The starting design was a 65-residue, three-helix minibinder modelled against orotidine 5-phosphate decarboxylase from a TACK group archaeon. All structures and binding effects described here were computed, and none was measured.

Target sequence: MKFNFPALQVALDVTDGKMAEDLALKCWVDDHVWIEAGTPLIKSVGVSVIGRLRRLLPDAVIFADMKCIDAGFVEAELASISGANLMSVLGIANDATILEAIKACRRYGTGVVVDLISTSNPLKRAFEVQELGIDIVCFHTGIDVQKYMGVSAYESLIDYISKACKSLNIPVAVAGGITLDKVRPLIDAGVKIIVVGSAITKSSDPRETTIKFVNEILR

Starting binder: MDPAEMVLKNMTLEEVKEDIEYLEEAIEEFEEEGPDGILNPGSVEKVRRHLKRLYELKKELEEKQ

Here is the predicted structure of the unmutated complex.
């Protein structure tokens, strides 16, 4: 795997393709920054938005947040052909779907990220999917859970994350309501990828906010 | 396979022209307004280099017509 760790993954969870392109150009300030085509963006525009981002930023690490649940080969191939470096499969998906995504991704040199959102035992599932041969595992507290429970991924998952970073052999990513003050504790726990969405994209100055996050990741 | 090479080699002339126009406008905004626009000092040189590649691709595609 040829990534600069630790990384900041900027999640473009907007629904307008032009806005996503503008944000990507604004936020790609450092080689440790990854650009994510968020699930809402892909659902709104189609996988073609991945290719639009790739065309504008040929050297960027681009993550396609497909949140694949079935047809793993097809979805992984679509993300790969569109120009993504990484694509996501849900940890609640059947092992067969994850294996099919790996098969397609290995054909194209794309990485498989398993997103553990909504799993009943995220740590157990992380070990299981590591043995299937995925590239990155993501501990993720979804936007609706954050709203209803009043928690971020830090508060809800930090114990799982700490154990995973000590015992897994693959990089750990964290997503869901990550604020700037949580970056250092997560990096110090061993997290390799910090995923940040609205805290950057809905800020008054997305570029300056991205720089602040990068500085904390690299400090 | 390099994902940028895979995507760029399959671009149409119309797509190349669209990207050139967009990036030219972004560079012009940076030169007139500085870092308050879409681009920043850290990325502008990468964008200029990419724009140069797009001009070359445009010429190549136009010659195939």
């Amino acid at each position: 795997m040829k990534f600069n760790f630790p990384a900041l993954q900027v999640a473009l969870d907007v629904t307008d393709g032009k806005m996503a392109e503008d944000l990507a150009l604004k936020c790609w300030v450092d080689d440790h920054v990854w650009i994510e085509a968020g699930t809402p963006l892909i659902k709104s525009v189609g996988v073609s938005v991945i290719g639009r981002l790739r065309r504008l930023l040929p050297d960027a690490v681009i993550f396609a947040d497909m949140k694949c649940i079935d047809a793993g080969f097809v979805e992984a191939e679509l993300a790969s052909i569109s120009g993504a470096n990484l694509m996501s499969v849900l940890g609640i998906a059947n092992d067969a779907t994850i294996l099919e995504a790996i098969k397609a991704c290995r054909r194209y040199g794309t990485g498989v990220v398993v997103d553990l959102i909504s799993t009943s035992n995220p740590l157990k599932r992380a070990f299981e999917v590591q043995e299937l041969g995925i590239d990155i595992v993501c501990f993720h507290t979804g936007i609706d859970v954050q709203k209803y429970m009043g928690v971020s991924a830090y508060e809800s998952l930090i114990d799982y994350i700490s154990k995973a970073c000590k015992s897994l052999n693959i990089p750990v990513a964290v997503a869901g309501g990550i604020t700037l003050d949580k970056v250092r504790p997560l990096i110090d726990a061993g997290v390799k990828i910090i995923v940040v969405g609205s805290a950057i994209t809905k800020s008054s100055d997305p570029r300056e906010t991205t720089i602040k996050f990068v500085n904390e990741i690299l400090r | 396979m390099d994902p940028a090479e895979m995507v760029l080699k399959n671009m149409t002339l119309e797509e190349v022209k669209e990207d050139i126009e967009y990036l030219e406008e972004a560079i012009e905004e940076f030169e007139e307004e500085g870092p308050d626009g879409i681009l920043n000092p850290g990325s502008v040189e990468k964008v200029r280099r990419h724009l140069k590649r797009l001009y070359e691709l445009k010429k190549e595609l136009e010659e195939k017509q």

The binder's first helix lay against target Arg54, Arg55, Pro58 and Ile81. From its second helix, Glu15 and Asp19 formed salt bridges with target Arg55, while Tyr22 and Leu23 covered target Leu25 and Leu56. The following loop offered backbone hydrogen bonds to target Arg207, and the third helix reached target Trp28, Asp31 and Pro58.

## Variant 1

E15Y/L23I/I38Q/N40Y was far inferior to the starting design by the score. Together these substitutions removed a salt bridge to target Arg55 and altered residues resting on target Leu25 and Arg207. No reliable pose emerged, so the damage could not be localized.

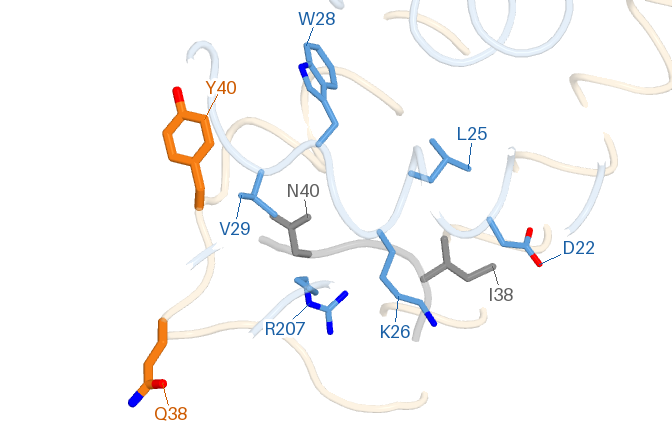
N40Y and I38Q overlaid on the earlier pose near target Leu25, Trp28 and Arg207, with old side chains gray, new ones orange and target residues blue. Throughout, dashed lines are the polar contacts of just the one model drawn; the text follows the consensus of the predictions, so the two can differ.

## Variant 2

With M11Q/E15D/E18D/G42F, the modelled interface improved greatly, and this became the current lead. Binder Gly42, in the third helix, had made no stable contact, whereas Phe42 spread across target Trp28, Val29, Asp30 and Asp31. Target Arg55 lost its salt bridge to position 15, but binder Asp19 gained one with target Arg52. The newly covered surface was a plausible cause, although four residues changed at once.

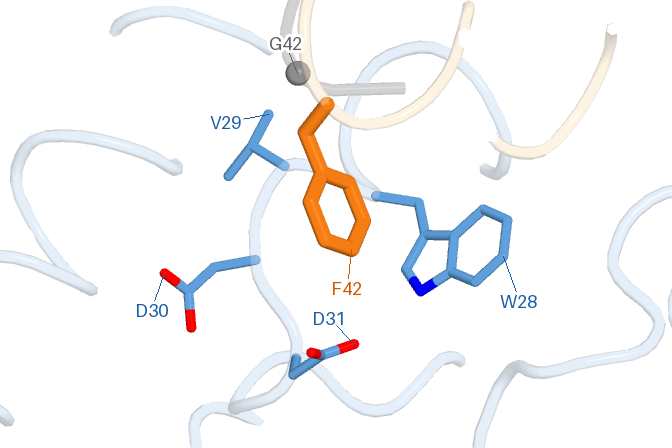
G42F beside target Trp28, Val29, Asp30 and Asp31.

## Variant 3

N40A was predicted to be beneficial and was carried forward. In the binder's loop, Asn40 had hydrogen-bonded to the target Trp28 backbone and touched Val29 and Arg207; alanine kept only Arg207. Binder Tyr22 gained backbone hydrogen bonds to target Glu21 and Asp22, but the local contacts did not explain the improvement.

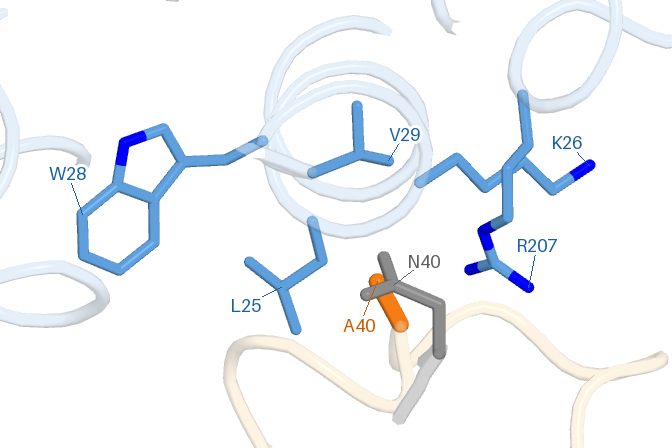
N40A near target Trp28, Val29 and Arg207.

## Variant 4

I38H/L39Y/F42V/S43G was computed to be strongly unfavorable. Binder Ile38 had rested on target Asp22, Leu25 and Lys26, whereas histidine found no lasting partner. The loop's hydrogen bonds from positions 38 and 39 to target Arg207 disappeared, and Val42 and Gly43 only grazed the target's Trp28–Val29 segment.

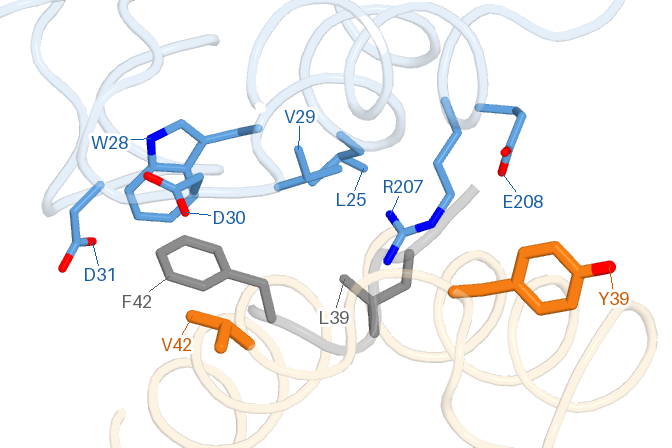
F42V and L39Y near target Trp28, Val29, Arg207 and Glu208.

## Variant 5

The modelled interface deteriorated sharply with A4D/I38A/L39Q/F42Y. Binder Tyr42 hydrogen-bonded to target Asp31 but no longer covered Trp28. Binder Ala38 lost its contacts and Gln39 scarcely reached target Arg207, so the loop's release may have outweighed the new bond.

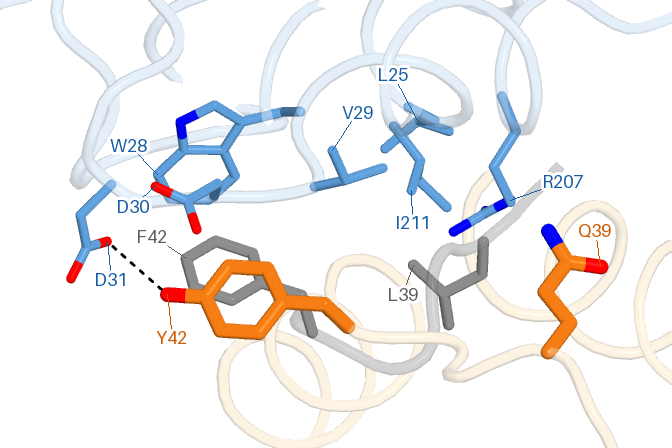
F42Y and L39Q near target Trp28, Asp31 and Arg207.

## Variant 6

M6S/D19S/L23F/L39I was predicted to be highly deleterious. It removed the binder methionine lying on target Ile81 and Tyr108, along with the carboxylate pairing with target Arg52 and Arg55. The model could not place this binder with confidence.

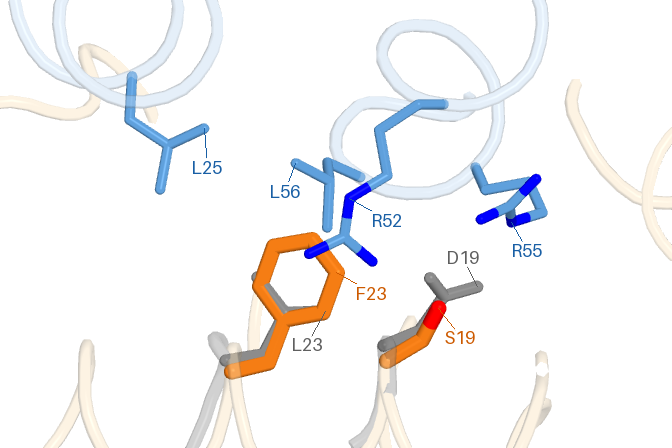
D19S and L23F superposed on the earlier pose, with target Leu25, Arg52, Arg55 and Leu56.

## Variant 7

D19Y was far inferior to the current lead by the score. The tyrosine lay against target Arg55 and Leu56 and hydrogen-bonded to the Arg52 backbone, but both of the aspartate's salt bridges were gone. Between two arginines, negative charge apparently mattered more than added bulk.

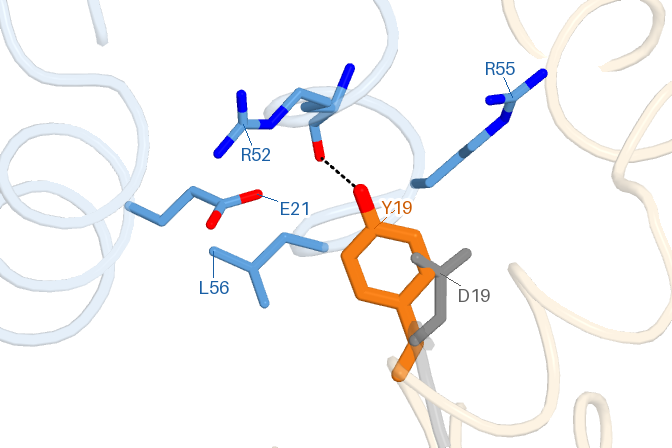
D19Y beside target Arg52, Arg55 and Leu56.

## Variant 8

For D19S/Y22L/L39K/K46W, the computed effect was very unfavorable. Binder position 19 again lost its charge, and leucine lacked the ring and hydroxyl that Tyr22 had presented around target Asp22 and Leu25. Without a dependable pose, the individual effects remained unresolved.

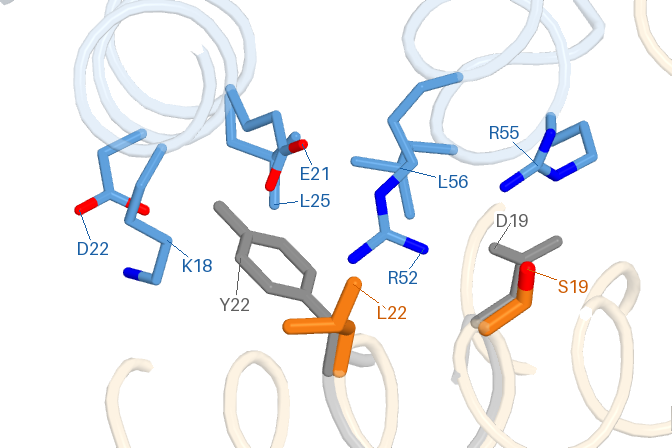
Y22L and D19S laid onto the earlier pose, near target Asp22, Leu25, Arg52 and Arg55.

## Variant 9

V7P/Y22W/I38T/F42L was predicted to be severely deleterious, and its placement was uncertain. All four original residues had packed against the target. Proline may also have disturbed the binder's first helix, where Val7 had met target Arg54 and Arg55.

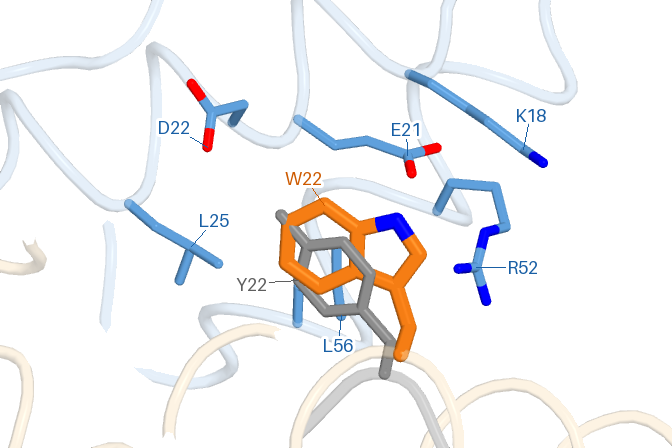
Y22W with target Lys18, Asp22, Leu25 and Leu56.

## Variant 10

Under Q11M/D19L/L39K/A40K, the modelled interface deteriorated greatly and the binder shifted. Its Lys39 formed a salt bridge with target Asp30, but positions 39 and 40 both left target Arg207. Binder Leu19 touched target Arg55 and Leu56 yet could not replace the aspartate's ion pairs.

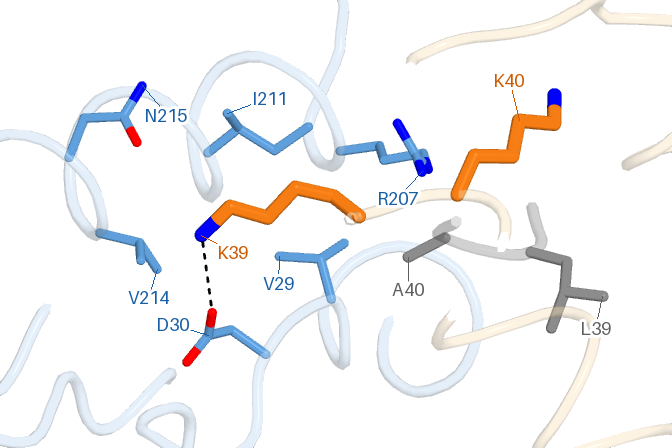
L39K and A40K near target Val29, Asp30, Arg207 and Ile211, with the old binder laid onto the new pose.

## Variant 11

F42M was computed to be strongly unfavorable. Methionine still reached target Trp28, Val29 and Asp30, but not Asp31. So large a penalty for so modest a contact loss suggested that this patch preferred a broad, rigid ring to a flexible chain.

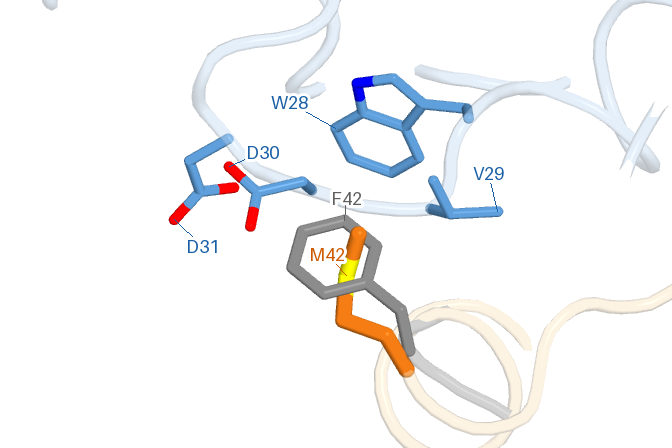
F42M against target Trp28, Val29, Asp30 and Asp31.

## Variant 12

D18E was predicted to be neutral and was not retained. Binder Asp18 had only brushed target Arg52, while the longer glutamate formed salt bridges with Arg52 and Arg55. These perhaps added little because binder Asp19 already engaged both arginines.

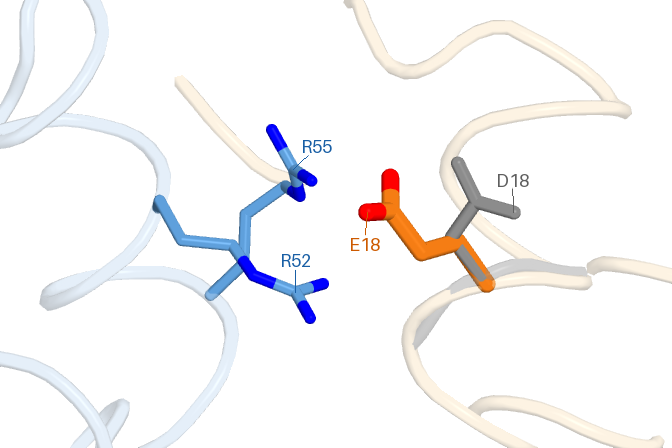
D18E beside target Arg52 and Arg55.

## Variant 13

Q11M left the score essentially unchanged, and the current lead stood. Glutamine and methionine, similar in length, both lay against target Arg55, suggesting that polarity mattered little at this binder loop position.

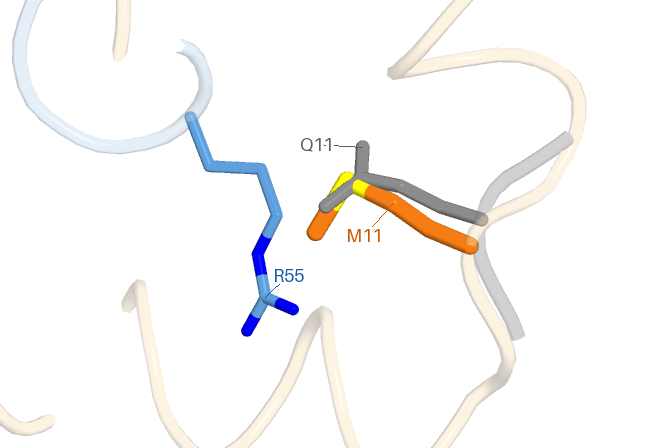
Q11M next to target Arg55.

## Variant 14

Q11M/D15E/D18E/A26I was superior by the score and became the current lead. Binder Glu15 restored a salt bridge to target Arg55, and Ile26 packed against target Leu25, which alanine had hardly reached. Binder Glu18 made no stable contact here. Because Q11M and D18E had each been neutral alone, D15E and A26I were the likelier contributors, though neither was isolated.

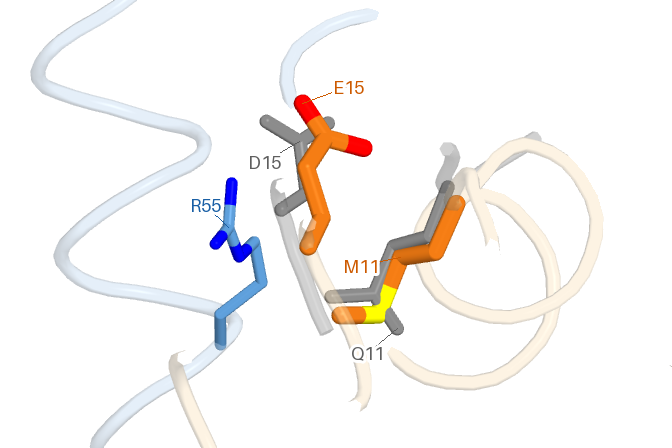
D15E and Q11M around target Arg55.

## Variant 15

M1F/P35D/I38N/R49F was computed to be unfavorable. Binder Phe1 kept the contact with target Tyr108, but Asp35 and Asn38 lost their backbone hydrogen bonds to target Arg207, and Asn38 touched only target Lys26. Binder Phe49 also gave up the arginine's salt bridge with target Asp59.

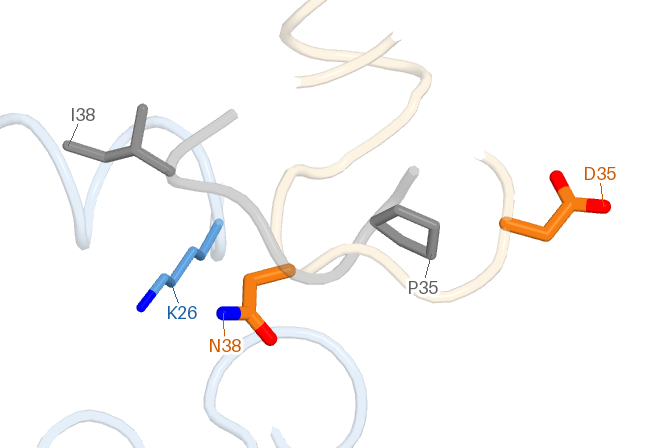
I38N and P35D near target Lys26, with the old binder superposed on the new pose.

## Variant 16

With F42I, the modelled interface deteriorated severely. Of the four target residues under the phenylalanine, isoleucine reached only Val29, and a new salt bridge between binder Lys46 and target Asp31 did not compensate. Hydrophobicity without the ring's reach appeared insufficient.

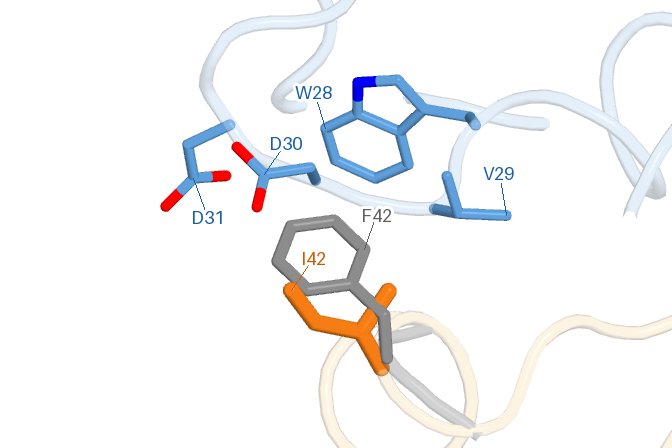
F42I facing target Trp28, Val29, Asp30 and Asp31.

## Variant 17

M11F/L23K/A40V/K46R was far inferior by the score and yielded no trustworthy pose. It put a charge near target Leu56 and a larger residue beside target Arg207. Either might have interfered, but the cause was not established.

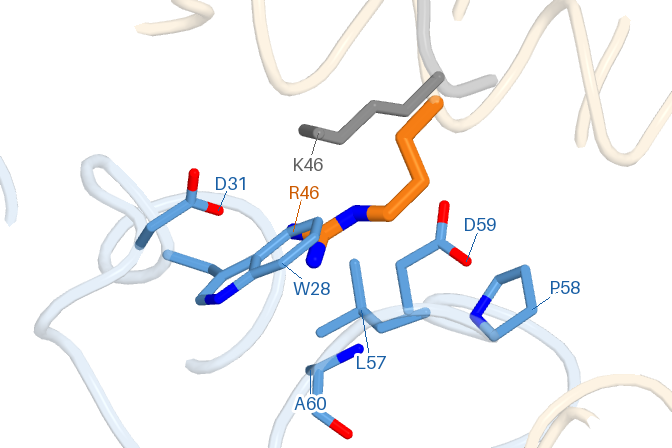
K46R overlaid on the earlier pose, near target Trp28, Asp31 and Asp59.

## Variant 18

M1A/K46A/H50R/R53K was predicted to be deleterious. The two alanines largely withdrew from target Tyr108 and Trp28. Binder Arg50 stayed on target Pro58 but lost the histidine's hydrogen bond to the target Arg55 backbone. Several small losses may have added up.

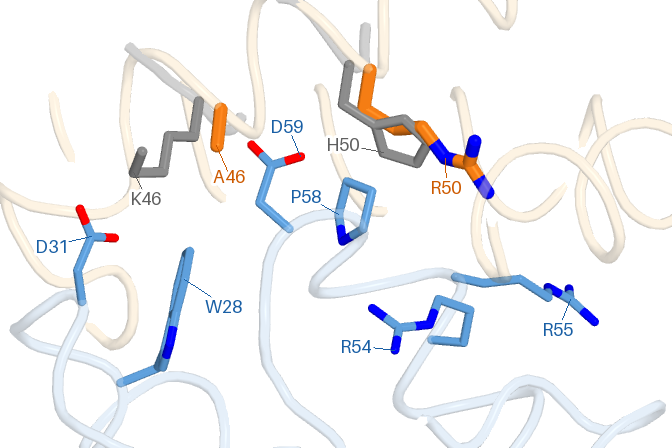
H50R and K46A near target Trp28, Arg55 and Pro58.

## The final design and the target's preferences

Variant 14 was the best design overall, far superior to the start by the score and with a confidently predicted interface. Since positions 11, 15 and 18 had reverted, it differed from the start only by A26I/N40A/G42F.

Final binder: MDPAEMVLKNMTLEEVKEDIEYLEEIIEEFEEEGPDGILAPFSVEKVRRHLKRLYELKKELEEKQ

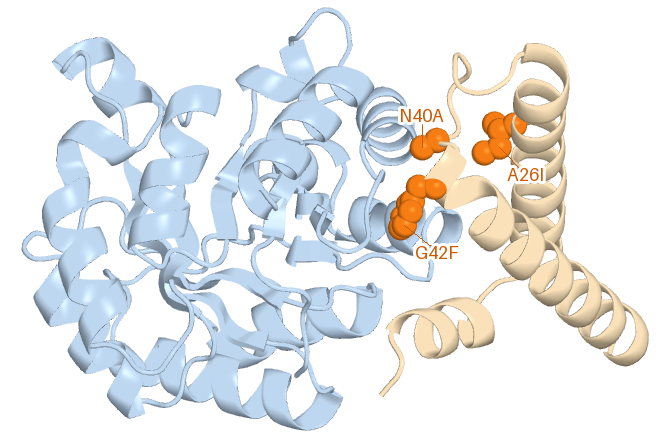
The final complex, with the target pale blue, the binder pale orange and side chains differing from the start as orange spheres.

Single substitutions gave the clearest guidance. The predictions favored phenylalanine at binder position 42, spanning target Trp28 through Asp31, where methionine and isoleucine were poor replacements. They favored aspartate at position 19, facing target Arg55, and alanine over asparagine at position 40, beside target Arg207. Positions 11 and 18 tolerated the conservative exchanges tried.

With less certainty, because the evidence came from combined substitutions, the predictions favored binder Glu15 on target Arg55, and binder Tyr22, Ile26 and Ile38 around target Leu25. They also favored preserving the backbone hydrogen bonds from the binder's loop to target Arg207, and the contacts of binder Lys46, Arg49 and His50 with target Trp28, Asp59 and Pro58. The changes to avoid were removing the charge at 19, losing the ring at 42 and loosening the loop around 38, since new contacts elsewhere did not offset these losses in the models.